# Tuning an antibody Fv against chymotrypsin inhibitor-2

Target, chymotrypsin inhibitor-2 from Pooideae: MSSVKKKPEGGNTDAAHHHSQKTEWPELVGKSVEEARKVILQDKPEARIIVLPLGTIVTMEYRIDRVRLFVDRLNTIAQVPRVG

Starting Fv, numbered sequentially along each chain: VH: QVQLVQSGAEVKKPGASVKVSCKASGYTSTVAHIHWVRQAPGQGLEWMGTIRFYNGSTNYAQKFQGRVSMTRDTSTSTVYMELSSLRYEDTAVYYCARGQVGKEGGNIYVNLNALHYWGQGTLVTVSS VL: QSVLTQPASVSGSPGQSITISCTGTSSDVGLLVYVSWYQQHPGKAPKLMIYEVSKRPSGVSSRFSGSKSGNTASLTISGLQAEDEADYYCFSRPSANNWVFGGGTKLTVL

Computed backbone of the complex, before any changes:
């Protein structure tokens, strides 16, 4: 069971304990998308990984399941990936 | 202001090892890549390898694979380069250097392609 | 394999413009898009003069400019001054895990 979430009132999914969840991957800067995908999915199995060119303008919409990977011309991670 | 301060000059015999340190001061980001570059007397700059400060992962130039080891100590903001089985031709000034790390809108960007900050250099002399 | 070739030396008179070339193989054309240039005076650490082909760091004179055409990056110094006499190196990242310097160019100001 994973997720940091604000459960709706009336839904109690977790007698389970609350865990701090990883929201940033500084260790992936300089790594390939392939390596980054493996690490992120190991840490956050529900992650929806989106690969974008570095400098792409994106919406300010926050999604707790999304991790964007901004890559340089060599297809390596140039911005610290984070949830959102 | 970022500064890279290296350990002092060393004199070593052939076959020995040397370990040079590079301490970062000022703003230090855990995502920085620290590169090591050497320069033999009268020669050009030679890239040796890089270490990611965050987790210690490394990439070495093929020429040095098997003889070079780079490590870091997060508690002191220091990286180390160790070169083993020293030869006379390893006499050189050894530099640490890193790219710029920037922040914009909560995002951290790393320049992976240029060396914005340089240490002062450490002379390693290999002689009998 | 990637090799960055620079002339061993160039010279110019005060006030002239000079250009230092840095040539890679055709297989590295896209990989050479991120070329940087370093100035090194005797006994001193290198100093970044140009990054990402043509960008100047803060504090670097506008007399220094960079460009790229085909497989060749160029550093141009206009209005040459005595203090520009130094060694100059190009640097690139041919692949994700490998970086390389050019052989260096000695600039003499006559």
């Amino acid at each position: 069971m994973s997720s940091v979430k604000k459960k709706p009132e009336g839904g109690n999914t977790d007698a389970a304990h609350h865990h701090s969840q990883k929201t940033e991957w500084p260790e992936l800067v300089g790594k390939s998308v392939e390596e980054a995908r493996k690490v992120i999915l190991q840490d956050k199995p529900e992650a929806r990984i989106i690969v974008l060119p570095l400098g792409t303008i994106v919406t300010m919409e926050y999604r707790i399941d999304r991790v964007r990977l901004f890559v340089d011309r060599l297809n390596t991670i140039a911005q610290v990936p984070r949830v959102g | 202001q970022v500064q890279l301060v290296q350990s002092g000059a060393e004199v070593k015999k052939p076959g020995a090892s040397v370990k040079v340190s590079c301490k970062a001061s000022g703003y230090t980001s855990t995502v920085a890549h620290i590169h090591w570059v050497r320069q033999a007397p009268g020669q050009g700059l030679e890239w040796m390898g890089t270490i990611r400060f965050y987790n210690g992962s490394t990439n070495y130039a093929q020429k040095f694979q098997g003889r070079v080891s780079m490590t870091r100590d997060t508690s002191t903001s220091t990286v180390y380069m160790e070169l083993s089985s020293l030869r006379y031709e390893d006499t050189a000034v050894y530099y640490c250097a890193r790219g710029q790390v920037g922040k914009e809108g909560g995002n951290i960007y790393v320049n992976l392609n240029a060396l914005h900050y340089w240490g002062q250099g450490t002379l390693v002399t290999v002689s009998s | 394999q990637s090799v960055l070739t620079q002339p061993a030396s160039v010279s110019g008179s005060p006030g002239q413009s000079i250009t230092i070339s840095c040539t890679g193989t055709s297989s590295d054309v896209g990989l050479l898009v991120y070329v940087s240039w370093y100035q090194q005076h005797p006994g001193k650490a290198p100093k970044l003069m140009i990054y990402e082909v043509s960008k100047r760091p803060s504090g670097v004179s506008s007399r220094f400019s960079g460009s790229k055409s085909g497989n060749t990056a160029s550093l141009t110094i206009s209005g040459l001054q005595a203090e520009d006499e130094a060694d100059y190196y190009c640097f690139s990242r041919p692949s994700a895990n490998n970086w390389v310097f050019g052989g260096g160019t000695k600039l003499t100001v006559l």

Every structure and outcome here reflects a model's prediction of the interface, and none was measured in a lab.

## Trial 1: VH G105N + L112N

Making G105N + L112N in CDR-H3 was predicted to destabilize the complex severely. VH Gly105 had only grazed target Arg82, while VH Leu112 had rested against target Gly30 and Ala78. With both asparagines in place, the Fv could not be positioned reliably, and the pairing left the cause open.

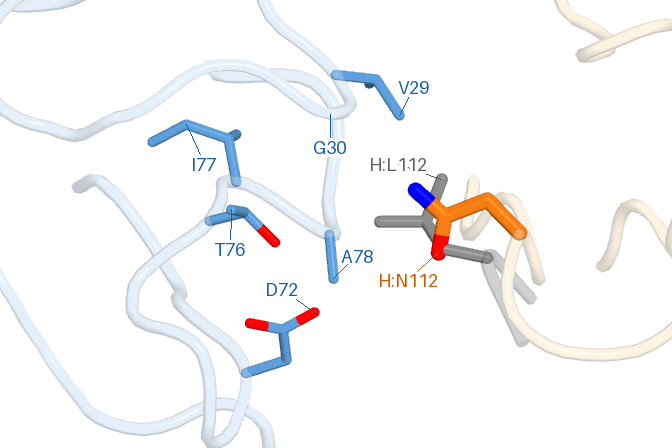
VH L112N laid onto the earlier pose, with the old side chain gray, the new one orange and target residues, including Gly30 and Ala78, blue. These views use one predicted model apiece and draw its polar contacts as dashes; the text goes by what most predictions agree on, which may be fewer bonds.

## Trial 2: VH G105E

Predicted affinity fell sharply with G105E alone. No dependable binding arrangement emerged, which the glycine's faint contact hardly explained. Glycine allows backbone shapes that other residues resist, so the loop may have needed that freedom.

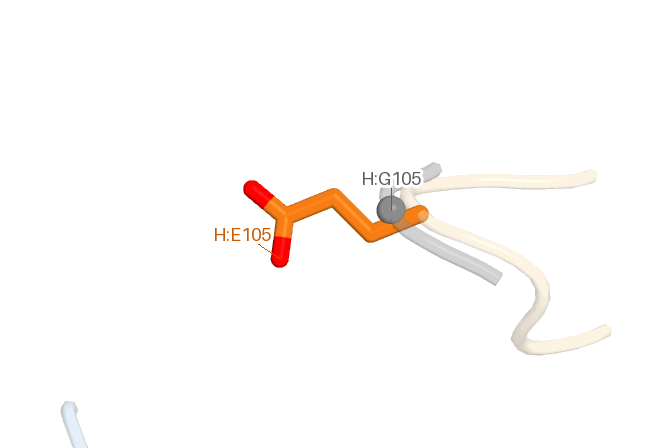
VH G105E, with no target residue near enough to draw.

## Trial 3: VH L112K

The L112K variant was expected to be a much weaker binder than the start. It too lacked a trustworthy placement. Leucine had offered target Gly30 and Ala78 a nonpolar surface, and burying a charged lysine there would probably be costly.

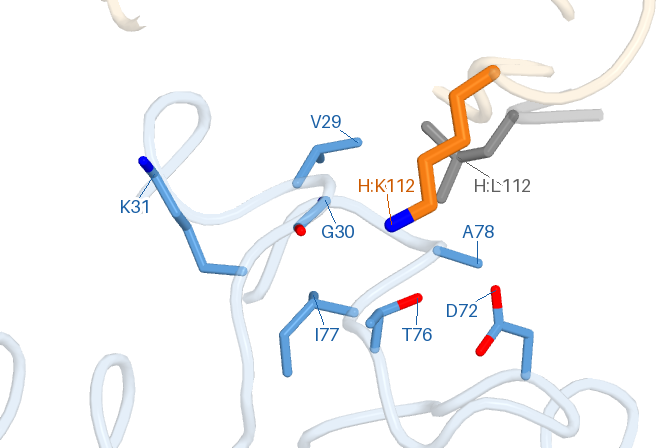
VH L112K laid onto the earlier pose, near target Val29, Gly30, Lys31 and Ala78.

## Trial 4: VH H33F

In CDR-H1, H33F was computed to be favorable and became the running best. Histidine had hydrogen-bonded to the backbone of target Val29, whereas phenylalanine packed against that residue. Nonpolar contact apparently outweighed the hydrogen bond, even though VH Leu112 also lost touch with target Ala78.

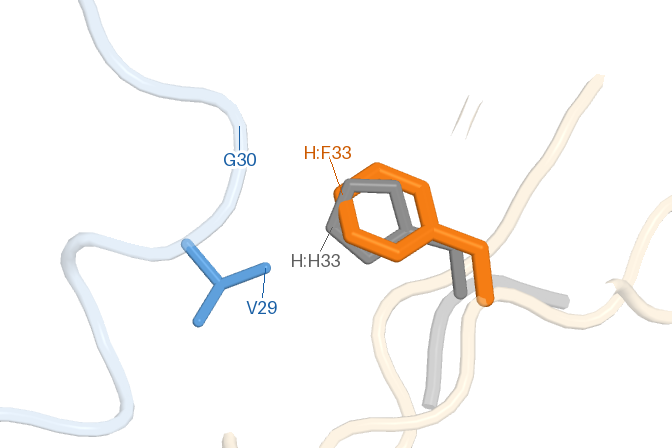
VH H33F beside target Val29 and Gly30.

## Trial 5: VH T28N + Y109I

Predicted affinity rose with T28N + Y109I, and both changes were carried forward. VH position 28, in CDR-H1, made no lasting target contact before or after. In CDR-H3, Ile109 kept the tyrosine's contact with target Gln79 and added target Leu54, a natural partner for an aliphatic side chain. VH Leu112 also regained target Ala78. The contacts pointed toward position 109, though this trial could not separate the changes.

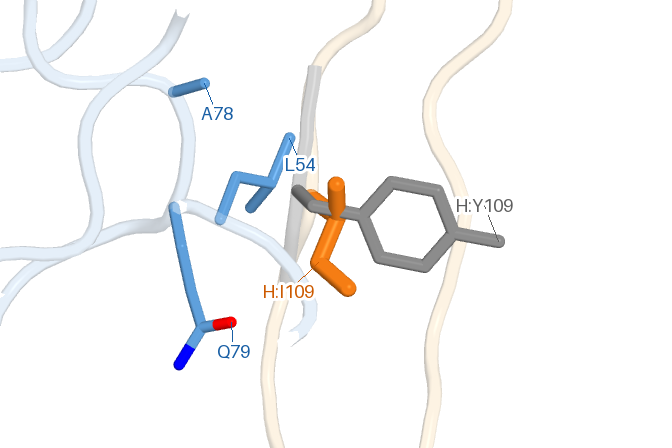
VH Y109I with target Leu54, Ala78 and Gln79.

## Trial 6: VH Y54F + I108Y

Together, Y54F + I108Y were expected to hurt badly. In CDR-H2, Phe54 still lay against target Pro26 and Glu27. In CDR-H3, Tyr108 kept the backbone hydrogen bond to target Val80 but lost isoleucine's packing there. Neighboring VH Asn107 traded its hydrogen bond to target Arg82 for simple contact and bonded to the Val80 backbone instead. The bulky ring may have disturbed the loop, although losing the hydroxyl at VH position 54 could also have mattered.

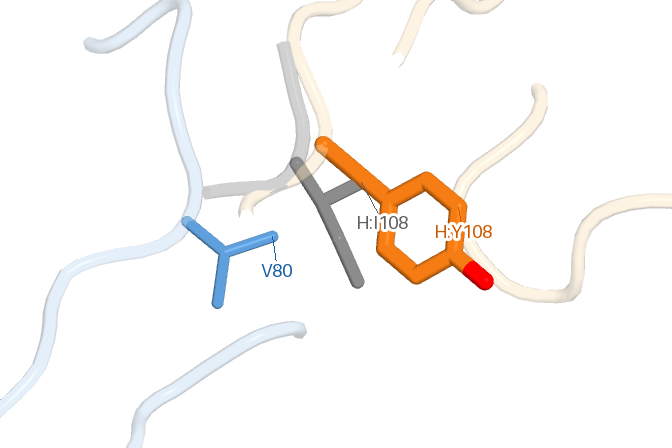
VH I108Y next to target Val80.

## Trial 7: VH I109Y

The reversal I109Y was computed to be strongly unfavorable. Tyrosine still met target Gln79 but gave up target Leu54. Because VH Asn28 stayed in place, this trial isolated the preference for isoleucine, whose compact, branched shape presumably fitted better than an aromatic ring.

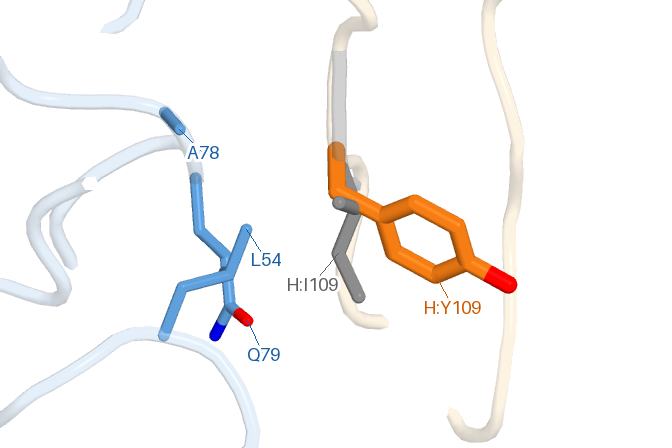
VH I109Y with target Leu54, Ala78 and Gln79.

## Trial 8: VH F33W

With F33W, the Fv was expected to be a weaker binder than the running best. Tryptophan kept the packing on target Val29, restored the hydrogen bond to its backbone and reached target Gly30. Meanwhile, VH Leu112 shifted from target Ala78 to Val29. The added contacts did not explain the result, though the larger ring may have crowded the site.

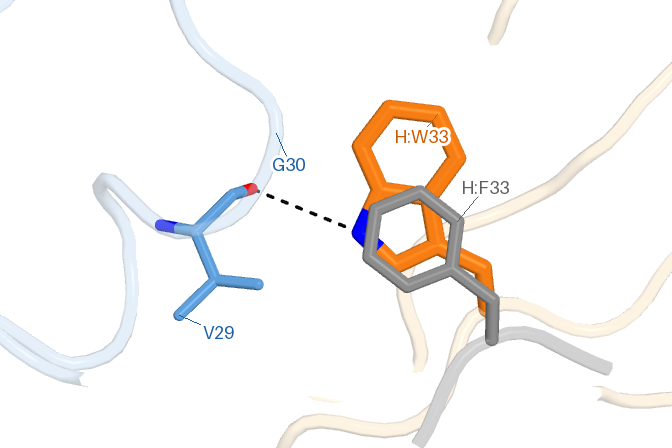
VH F33W beside target Val29 and Gly30.

## Trial 9: VH K103E + I108T

The CDR-H3 pair K103E + I108T was predicted to stabilize the complex and joined the running best. Thr108, branched near the backbone like isoleucine, preserved both the packing and the backbone hydrogen bond with target Val80. VH position 103 reversed its charge without any steady target contact.

Elsewhere, VH Leu112 picked up target Gly30, while VL Tyr34 gained contact with target Asp72 and a hydrogen bond to the backbone of target Arg73. The Fv may have settled more snugly, but neither change could be credited alone.

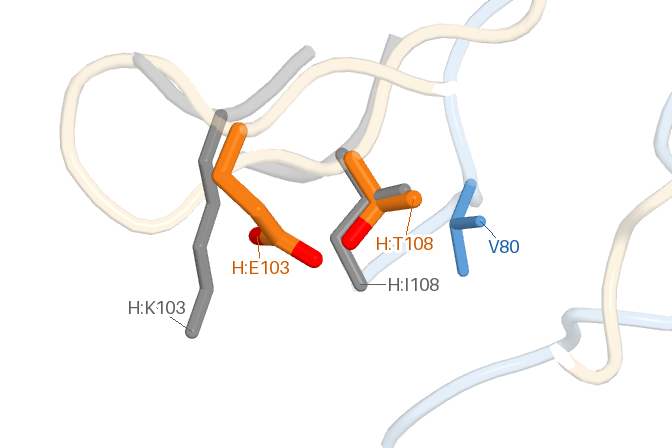
VH K103E + I108T, with target Val80.

## Trial 10: VH I109V + VL R93K

Predicted affinity dropped steeply with VH I109V + VL R93K. Val109 touched target Gln79 and Leu54, whereas Ile109 in the running best now reached only Gln79. In CDR-L3, Arg93 had formed a salt bridge with target Asp72, leaned on Leu74 and hydrogen-bonded to Thr76. Lysine merely brushed the last two. That loss was the likelier cause, since lysine keeps the charge but lacks arginine's reach and broad hydrogen-bonding head.

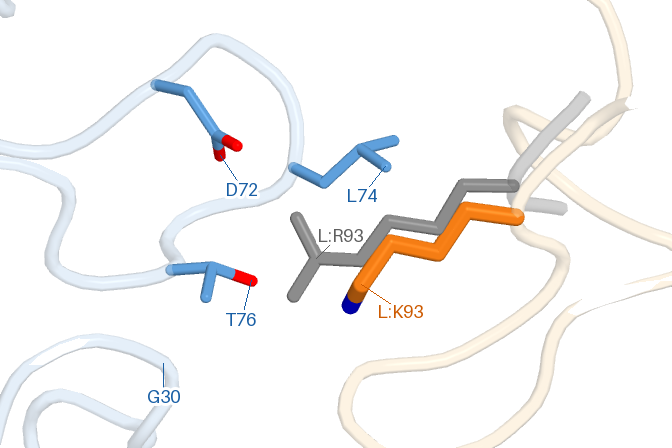
VL R93K among target Asp72, Leu74 and Thr76.

## Trial 11: VH Y54N + VL R93Y

Combining VH Y54N + VL R93Y was computed to be highly unfavorable. No reliable pose remained, so new contacts could not be read. One change removed the ring covering target Pro26 and Glu27, and the other removed the charge paired with target Asp72. Either could have contributed.

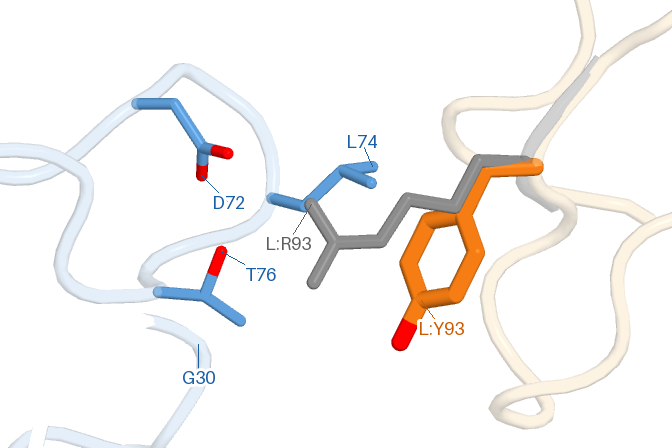
VL R93Y laid onto the earlier pose, near target Asp72, Leu74 and Thr76.

## Trial 12: VL R93V

On its own, R93V was predicted to destabilize the complex greatly. Valine still touched target Leu74 but could offer neither the salt bridge to Asp72 nor the hydrogen bond to Thr76. VH Leu112 also moved from target Gly30 to Thr76. This single change suggested that arginine's polar interactions accounted for much of its value.

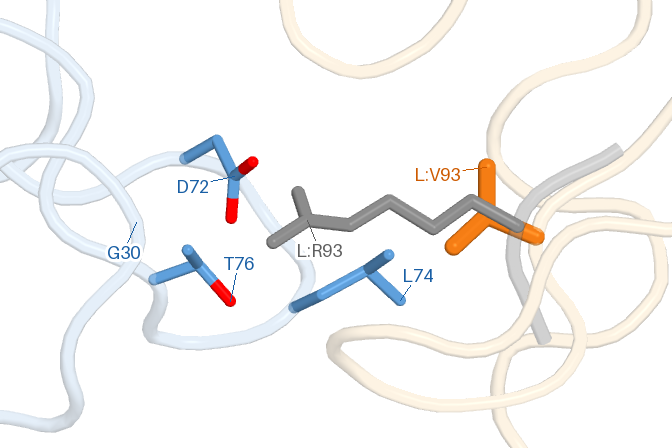
VL R93V among target Asp72, Leu74 and Thr76.

## Trial 13: VL G30A

In CDR-L1, G30A was expected to hurt a great deal. Glycine and alanine both just skimmed target Leu74, so local contacts offered no explanation. Farther away, VH Gly106 lost its backbone hydrogen bond to target Arg82, and VH Leu112 gained target Thr76. The added methyl group may have altered the loop and, through it, the seating of the Fv.

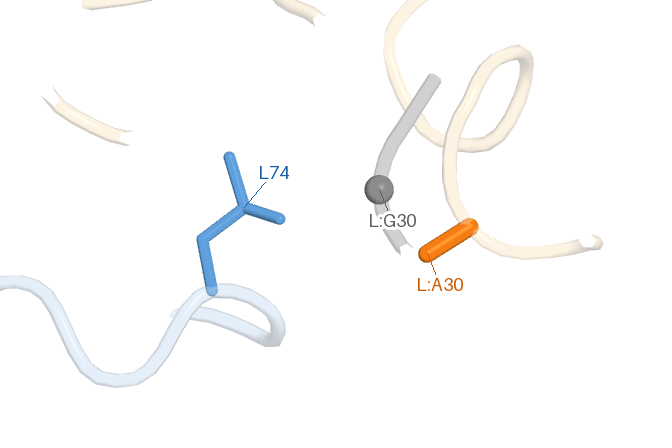
VL G30A near target Leu74.

## Trial 14: VH Y54V + I109L

Predicted affinity fell with Y54V + I109L. Val54 still met target Pro26 and Glu27, and Leu109 still met target Gln79, so the partners were unchanged. Valine's smaller surface or leucine's different branching might have loosened the fit.

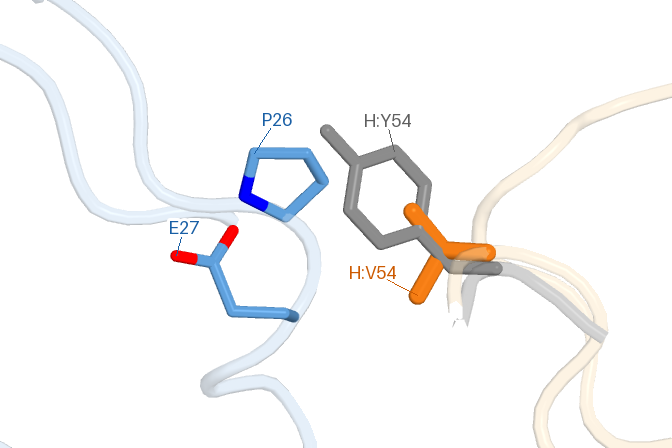
VH Y54V against target Pro26 and Glu27.

## Trial 15: VH N107S

The N107S variant was expected to be a far weaker binder. In CDR-H3, Asn107 had hydrogen-bonded to target Gln79 and Arg82. Serine stayed against Gln79 but bonded to the backbone of target Val80 instead. It was probably too short to bridge the amide's partners.

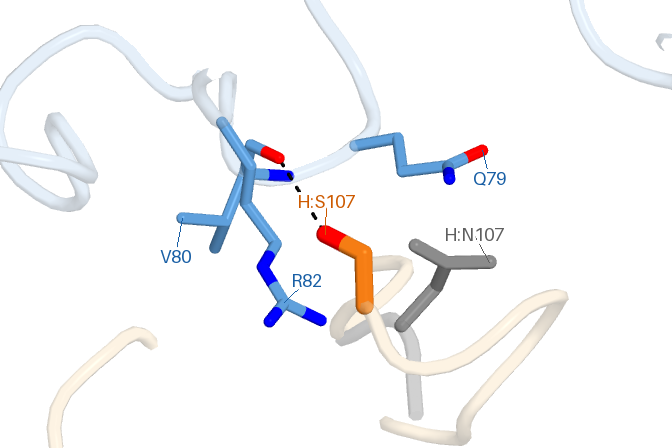
VH N107S with target Gln79, Val80 and Arg82.

## The resulting design

The overall best came from trial 9 and carried VH T28N + H33F + K103E + I108T + Y109I, with VL unchanged. It was expected to be a much stronger binder than the start, and its interface was modelled with confidence.

Final Fv: VH: QVQLVQSGAEVKKPGASVKVSCKASGYNSTVAFIHWVRQAPGQGLEWMGTIRFYNGSTNYAQKFQGRVSMTRDTSTSTVYMELSSLRYEDTAVYYCARGQVGEEGGNTIVNLNALHYWGQGTLVTVSS VL: QSVLTQPASVSGSPGQSITISCTGTSSDVGLLVYVSWYQQHPGKAPKLMIYEVSKRPSGVSSRFSGSKSGNTASLTISGLQAEDEADYYCFSRPSANNWVFGGGTKLTVL

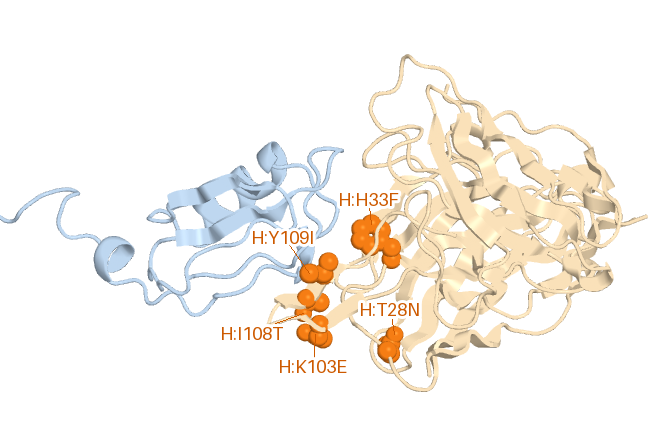
The whole final complex, with the target pale blue, the Fv pale orange and side chains that differ from the start as orange spheres.

## What this target wants from a binder

The predictions favored a CDR-H3 running along target Ala78 to Arg82, held by backbone hydrogen bonds from VH Gly106, Thr108 and Val110. Its preferred side chains were an amide at 107, a compact branched residue at 108, isoleucine at 109 and nonpolar leucine at 112.

Around target Pro26 to Val29, they favored phenylalanine over histidine or tryptophan at VH position 33. VH Tyr54 was also retained, although its replacements were only tried in pairs. On VL, they favored Arg93, which engaged target Asp72, Leu74 and Thr76 together, with Tyr34 alongside at target Asp72 and Arg73.

The predictions argued against lysine at VH 112, tyrosine at VH 109 and possibly 108, and shortening VH Asn107 or VL Arg93. They also favored leaving VH Gly105 and VL Gly30 alone, even though those glycines scarcely touched the target.